Scientist: The target is a zinc-finger domain-containing transcription factor protein from Halodesulfovibrio spirochaetisodalis, possibly just one domain of it: MVKYIEIEKSGQIYCSDCEQGWIKKFFLKKIKKDIFVCDECESLWFSLKGIILEQSDFFTGYLKRKGYITTEGFDDWDSILEDGDYVNFDEIKDFVEKHKIKVVVLE

The starting design is a nanobody, numbered sequentially rather than by an antibody scheme: QVQLVETGGGLVQTGGSLRLSCKASGRTSSILFMGWFRQAPGKERDFVAKIEWSDGSTTYADSVKGRFTISRDNASNMVYLLMNNLKPEDTAVYYCAAVVPDPRTRRGFFGKTYWGQGTQVTVSS

This is the structural model for those sequences.
């Protein structure tokens, strides 16, 4: 479990692994589920709560292991993913408050 | 934003050779790599060859290694596929592809693939 989370004033959540990227939601069509990905270091989580509770996976590594993308790189991302929005802190605030996780707002 | 035009397809006898050309135009300065795919009737599009734009390194499908050579001319934004010792199994529509960075995220690590319309290669027995 992370000890704190960093957010923008507008609510975007910084990746706890690299502290530079924001967490974006995608719908992964092969498993019909949302996934959450750092847009800088490719840290990957399979749930909103997992961003706080779980170790990340590596986005392109996971997809290659599952055979959803190839090593050649000519993938059709529209057939693999649907883009969602960047995760906003409002989506996890009740969970963060319940577990008393420190929130740092960055400028 | 990138347009690709293939040329050089045609009819050739088993054991013969062809050279396919692909000219990239439009916003080509960001191309990361290019390649060739082929699609026989009723089959999925299969990878043939890839060339990295920065350093020229190449990758080939096992079925074409030693017979096909991918190359490039950076000055003209051309990619070539030299096909030697052609077999009836090589009969397909050949597609050129190019990948550029895709601004799907703020920082981006996706590629966007552009495809040509294809050129027919037919190898007669």
């Amino acid at each position: 479990m992370v000890k704190y989370i960093e957010i923008e004033k507008s609510g975007q959540i910084y990746c706890s692994d690299c502290e530079q990227g924001w967490i974006k939601k995608f719908f992964l069509k092969k498993i019909k589920k949302d996934i959450f990905v750092c847009d800088e270091c490719e840290s990957l989580w399979f749930s909103l709560k997992g961003i706080i509770l779980e170790q990340s996976d590596f986005f392109t590594g996971y997809l290659k292991r599952k055979g959803y993308i190839t090593t050649e790189g000519f993938d059709d991302w529209d057939s693999i993913l649907e883009d969602g929005d960047y995760v906003n802190f409002d989506e996890i605030k009740d969970f963060v408050e319940k577990h008393k996780i420190k929130v740092v707002v960055l400028e | 934003q990138v347009q690709l035009v293939e040329t050089g397809g045609g009819l050739v006898q088993t054991g013969g050779s062809l050279r396919l050309s692909c000219k990239a135009s439009g916003r080509t300065s960001s191309i990361l790599f290019m390649g060739w795919f082929r699609q026989a009737p009723g089959k999925e599009r299969d990878f043939v060859a890839k060339i990295e734009w920065s350093d020229g390194s190449t990758t080939y499908a096992d079925s074409v290694k030693g017979r096909f050579t991918i190359s490039r001319d950076n000055a003209s934004n051309m990619v070539y596929l030299l096909m030697n010792n052609l077999k009836p199994e090589d009969t397909a529509v050949y597609y050129c592809a190019a990948v550029v960075p895709d601004p799907r995220t703020r920082r981006g690590f996706f590629g966007k693939t552009y495809w040509g319309q294809g050129t027919q290669v037919t190898v007669s027995s």

How does it sit?

Colleague: Every structure and outcome here is computed, and none is measured in an assay. Binder F33, F37, K50, A97, V99 and T113 surround target F74, while binder F47 and K50 meet target E72. In CDR3, R104, R106 and R107 pair with target acids, and F109 and F110 lie against a hydrophobic patch around target F59. This design is our first template.

Scientist: Binder G35, in CDR1, only grazes target F74. I'm worried G35D might wreck binding. Should I be?

Colleague: Yes, binding is predicted to worsen greatly, with no reliable pose. Aspartate probably crowds a tight spot and buries a charge beside the target's aromatic ring.

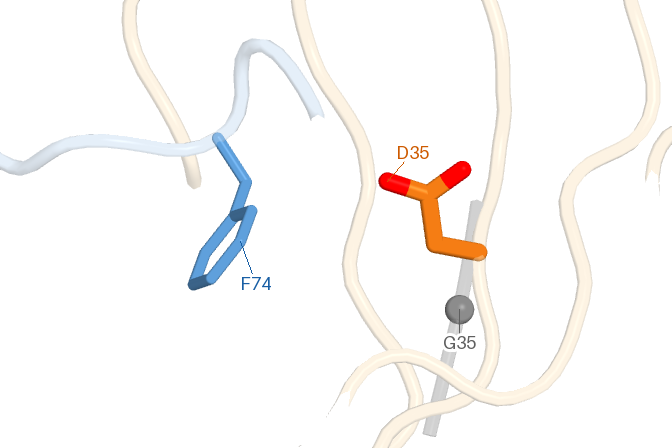
G35D beside target F74, with the old side chain in gray, the new one in orange and target residues in blue. Throughout, dashed lines are the polar contacts of just the one model drawn; the discussion ignores those that don't recur across predictions.

Scientist: Take G35P with F110Y, where binder F110 rests on target F26, F59, W77 and L81. What does the pair do to affinity?

Colleague: It lowers predicted affinity sharply, and no convincing pose emerges. Proline may distort the binder's strand, or tyrosine's hydroxyl may suit the greasy patch poorly. This mutant can't separate the two.

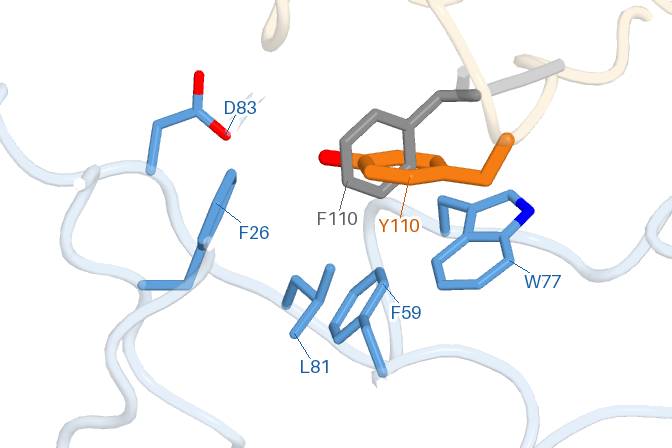
F110Y with target F26, F59, W77, L81 and D83.

Scientist: Binder R104 forms salt bridges with target D78 and D83, R106 forms one with D39, and T113 touches F74 and D75. Does binding survive R104D, R106P and T113D intact?

Colleague: No, the model has it weakening drastically, without a dependable pose. Removing positive charges and adding negative ones probably clashes with this acidic surface, and proline may also bend the loop.

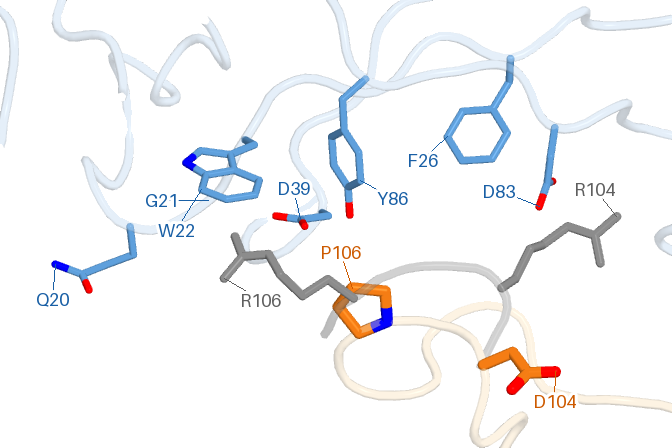
R106P and R104D with target residues including W22, D39 and D83.

Scientist: Now F110I alone, on that patch of target F26, F59, W77 and L81. Should I worry about binding?

Colleague: No, the change is predicted to enhance it. I110 keeps F26, F59 and W77, though not L81. Binder F109 gains target V37, and R107 trades its salt bridge to target E40 for a backbone hydrogen bond with D39, while R106 loses target W22 and Y86. The smaller hydrophobic residue may let the loop settle better. This mutant becomes the template.

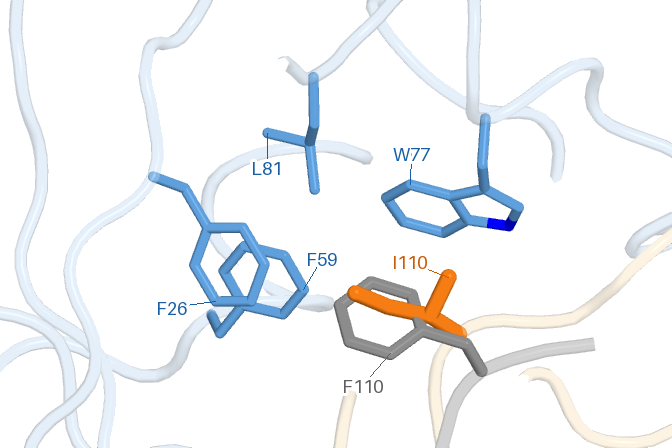
F110I with target F26, F59, W77 and L81.

Scientist: Binder V99 leans on target F74, and F109 on V37, D39, E42 and F59. What do V99L and F109L do to affinity?

Colleague: Predicted affinity falls steeply. L99 only brushes target G73 and F74, L109 loses V37, and binder T105 and R107 lose contacts with target D39. Leucine may fit badly at either site, so the blame is unresolved.

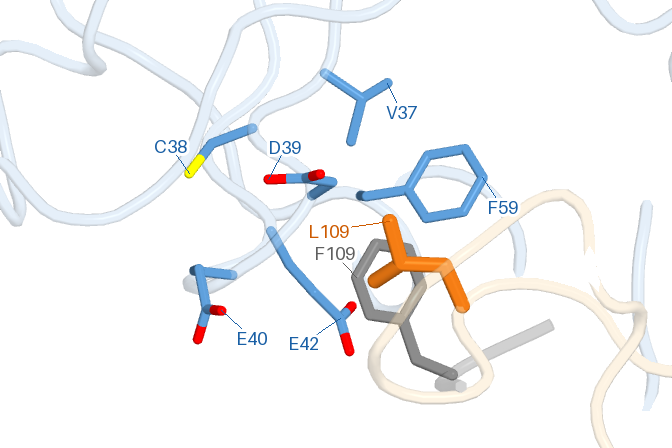
F109L with target V37, D39, E42, F59 and their neighbours.

Scientist: Binder R104 pairs with target D78, while F109 and I110 both touch target F59. Does binding hold up under R104F, F109N and I110M?

Colleague: No, it is expected to be far weaker, and the pose is uncertain. Losing a salt bridge and an aromatic contact together is a plausible cause. Methionine can't be judged separately.

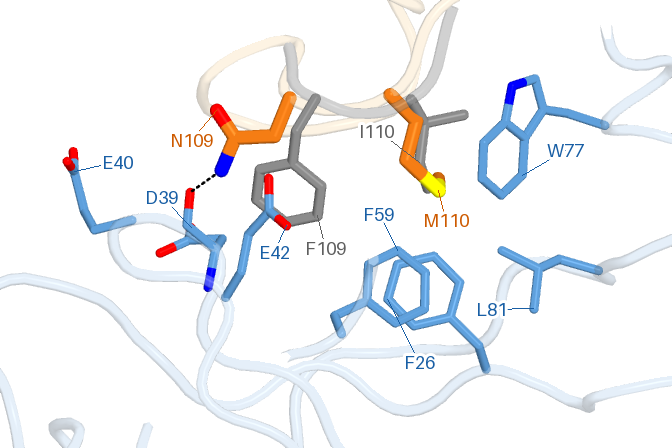
I110M and F109N with target residues including F26, F59 and W77.

Scientist: Binder F33 lies on target G73 and F74, R106 bridges to D39, and I110 covers F26, F59 and W77. Could F33W, R106S and I110V damage binding?

Colleague: Yes, it is predicted to worsen. W33 adds a hydrogen bond to target G73, and S106 bonds to D39 and E40, but the R106 salt bridge goes and V110 reaches only W77. Binder D102 also sits near target D78. Thinner packing and that repulsion may outweigh the new bonds.

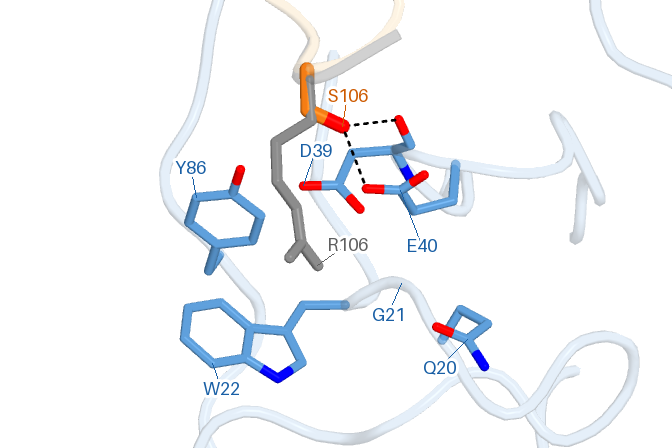
R106S with target residues including Q20, D39 and E40.

Scientist: What does V99A alone do to affinity, given that the valine touches target F74?

Colleague: It lowers it, by prediction. Alanine still touches F74, so the contacts don't explain the drop. Perhaps it fills the space less well in this template.

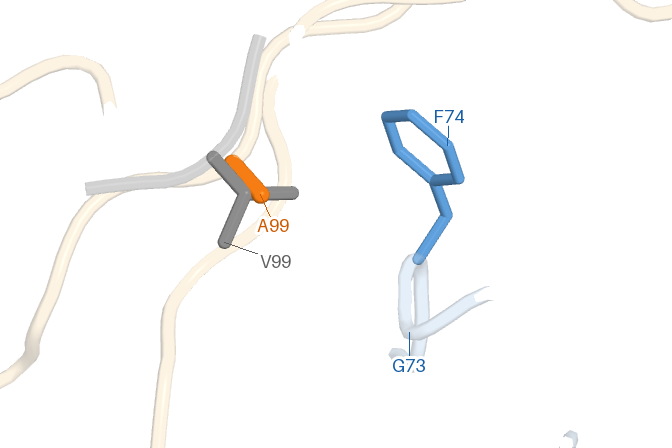
V99A with target G73 and F74.

Scientist: In the binder, F33 contacts target G73 and F74, M34 skims F74, and G111 skims W77. Does binding survive F33R, M34T and G111P intact?

Colleague: Yes, and in the model it improves. R33 hydrogen-bonds to the backbone of target G73 and stays against F74, P111 now rests on W77, and T34 remains peripheral. Arginine may suit the acidic surroundings and proline may stiffen CDR3, though neither is tested alone. All three changes enter the template.

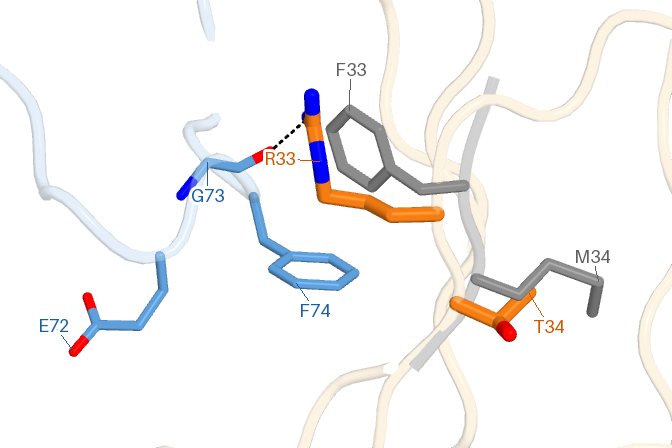
F33R and M34T with target E72, G73 and F74.

Scientist: Next is V99A with D102S. Binder V99 touches target F74, and D102 has no lasting target contact. Should I fear for binding?

Colleague: No, it is predicted to strengthen. A99 keeps F74, and S102 makes no steady contact. Binder R33 now also lies against target G73, and T113 bonds to the F74 backbone, though I110 gives up a contact with target L81. Removing a negative charge may help near this acidic target. But the template has also changed since V99A was tried alone, so D102S can't simply take the credit. Both are carried forward.

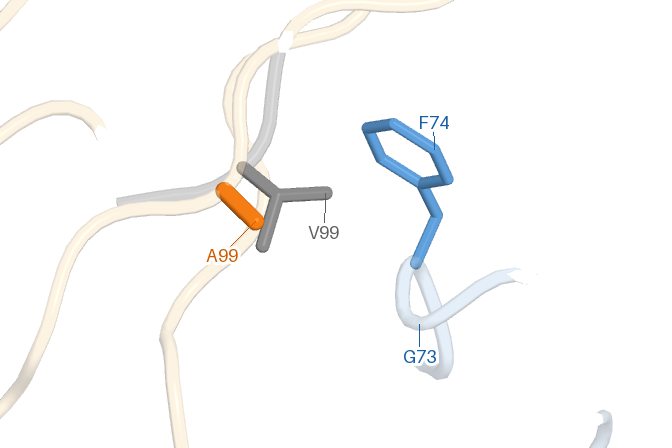
V99A with target G73 and F74.

Scientist: Binder A97 and T113 both touch target F74, and T113 bonds to its backbone. What do A97L and T113I do to affinity?

Colleague: Nothing meaningful; predicted affinity holds steady. Both new residues touch F74, and the hydrogen bond disappears. Extra hydrophobic bulk may compensate, or the bond may matter little. The template stays.

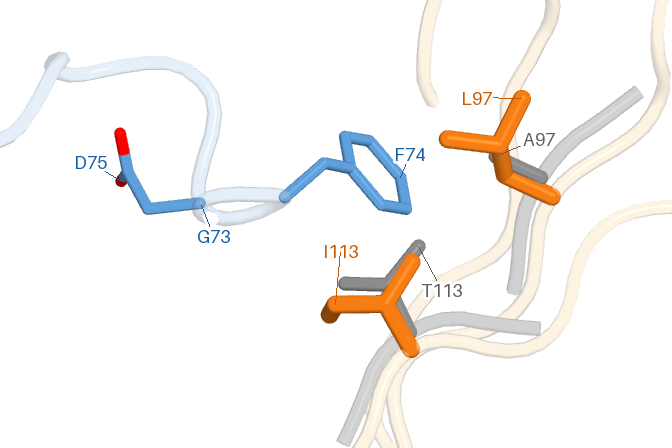
T113I and A97L with target G73, F74 and D75.

Scientist: Binder G35 still only grazes target F74. Does binding come through G35L intact?

Colleague: No, the prediction is much weaker binding. L35 does contact F74, but binder R33 loses that ring and its bond to target G73, and K50 loses its bond to target T71. As with aspartate, a side chain here probably takes up space the target needs.

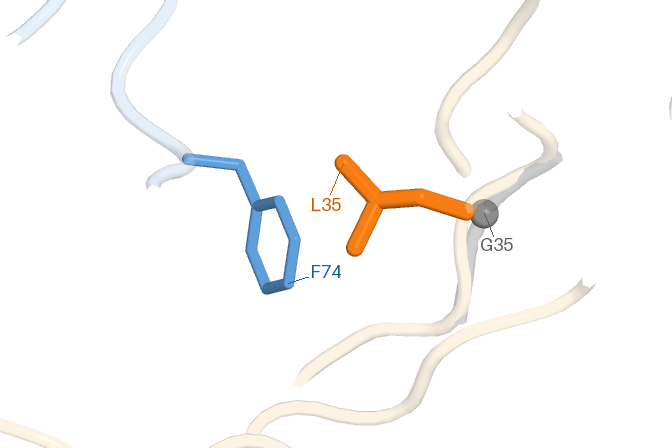
G35L beside target F74, with the old binder laid onto the new pose.

Scientist: Binder R107 bonds to the backbones of target D39 and E40 and forms a salt bridge with E42. Might R107N wreck binding?

Colleague: No, it seems to leave modelled binding alone. Asparagine loses the salt bridge but keeps the backbone bonds and the packing on E40, suggesting that those matter more than the charge. The template keeps arginine.

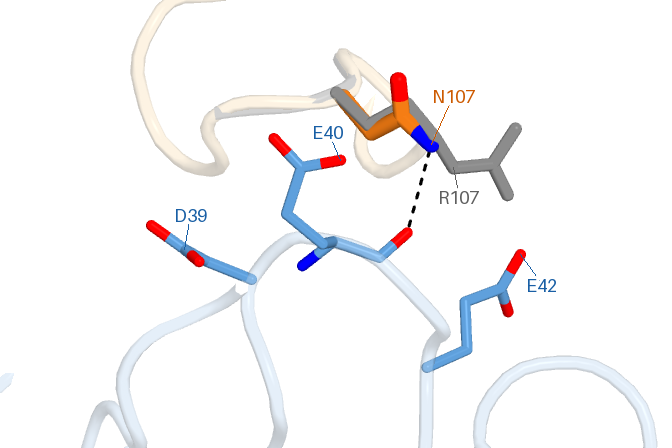
R107N with target D39, E40 and E42.

Scientist: And T113L alone, where the threonine touches target F74 and bonds to its backbone? What happens to affinity?

Colleague: Computed affinity is about the same, so the template stands. Leucine keeps the packing without the hydrogen bond, as isoleucine does. That bond appears dispensable when a hydrophobic side chain takes its place.

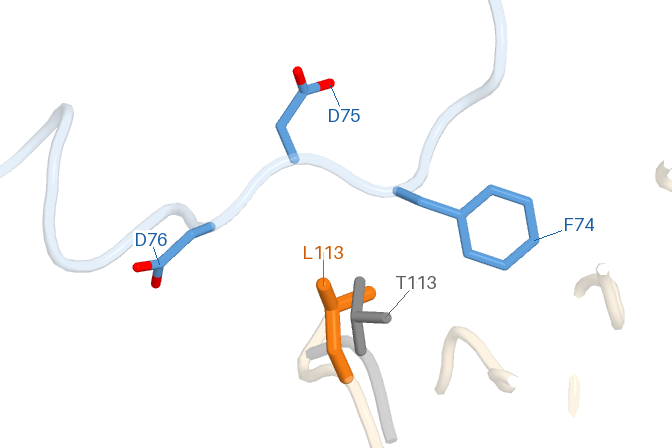
T113L with target F74, D75 and D76.

Scientist: Binder R104 bridges to target D78 and D83, and R106 bridges to D39 and lies on W22. Does binding survive R104M and R106Y intact?

Colleague: No, it weakens greatly in the prediction. M104 keeps the backbone bond to target K24 and the packing on D83, but has no salt bridges. Y106 scarcely reaches D39, and binder T105 and R107 lose their hold on it too. The arginines probably anchor the loop, though their separate shares are unknown.

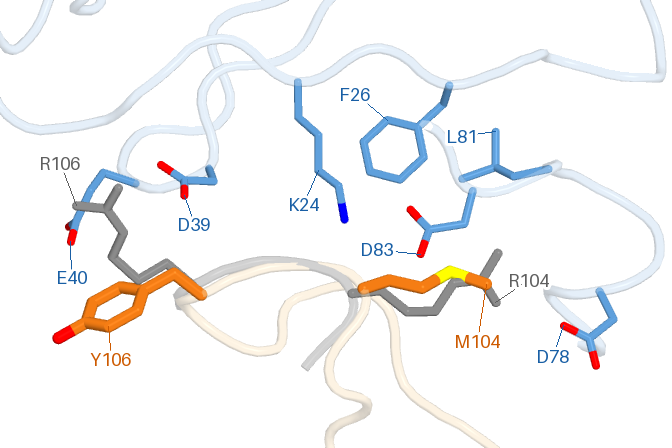
R104M and R106Y with target residues including K24, D39, D78 and D83.

Scientist: Binder K50, in CDR2, bonds to the backbones of target T71 and E72 and touches F74. R104 pairs with target D78 and D83, and T105 touches D39. Should K50G, R104V and T105Q worry me?

Colleague: Yes, predicted binding is far worse, with no trustworthy pose. Stripping positive residues from both the F74 loop and the acidic pair is the likely reason, and glutamine's part is unclear.

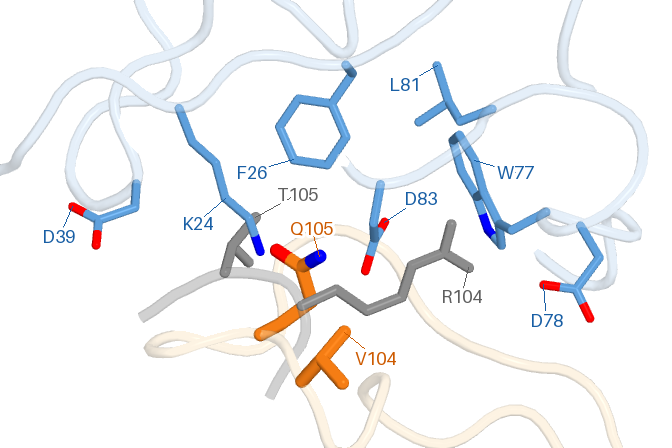
R104V and T105Q with target residues including D39, D78 and D83.

Scientist: Which design comes out best overall?

Colleague: The template carrying F33R, M34T, V99A, D102S, F110I and G111P. It has a confidently modelled interface and is predicted to bind far better than the start. Its sequence is: QVQLVETGGGLVQTGGSLRLSCKASGRTSSILRTGWFRQAPGKERDFVAKIEWSDGSTTYADSVKGRFTISRDNASNMVYLLMNNLKPEDTAVYYCAAAVPSPRTRRGFIPKTYWGQGTQVTVSS

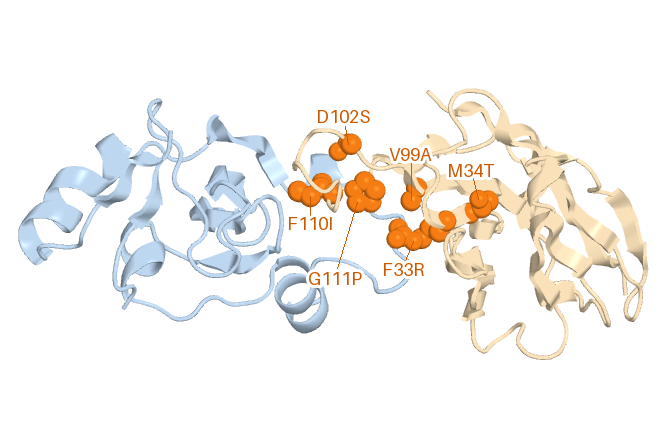
The whole final complex, with the target in pale blue, the binder in pale orange and side chains that differ from the start as orange spheres.

Scientist: So what does this target want from a binder?

Colleague: The predictions favor a close-fitting pocket for target F74, lined by binder R33, F37, K50, A97, A99 and T113, with R33 and K50 bonding to the target loop's backbone. Position 35 does best as glycine.

They also favor arginines at binder 104 and 106, facing target D78, D83 and D39. On the hydrophobic patch of target F26, F59 and W77, they favor binder F109, isoleucine over phenylalanine at 110, and P111, although evidence for 104, 106, 109 and 111 comes only from combined changes. Binder 107 tolerates asparagine, and 113 tolerates leucine or isoleucine.

The things to avoid are a side chain at 35, added negative charge facing the target, loss of the arginines at 104 and 106, and thinner cover on the hydrophobic patch.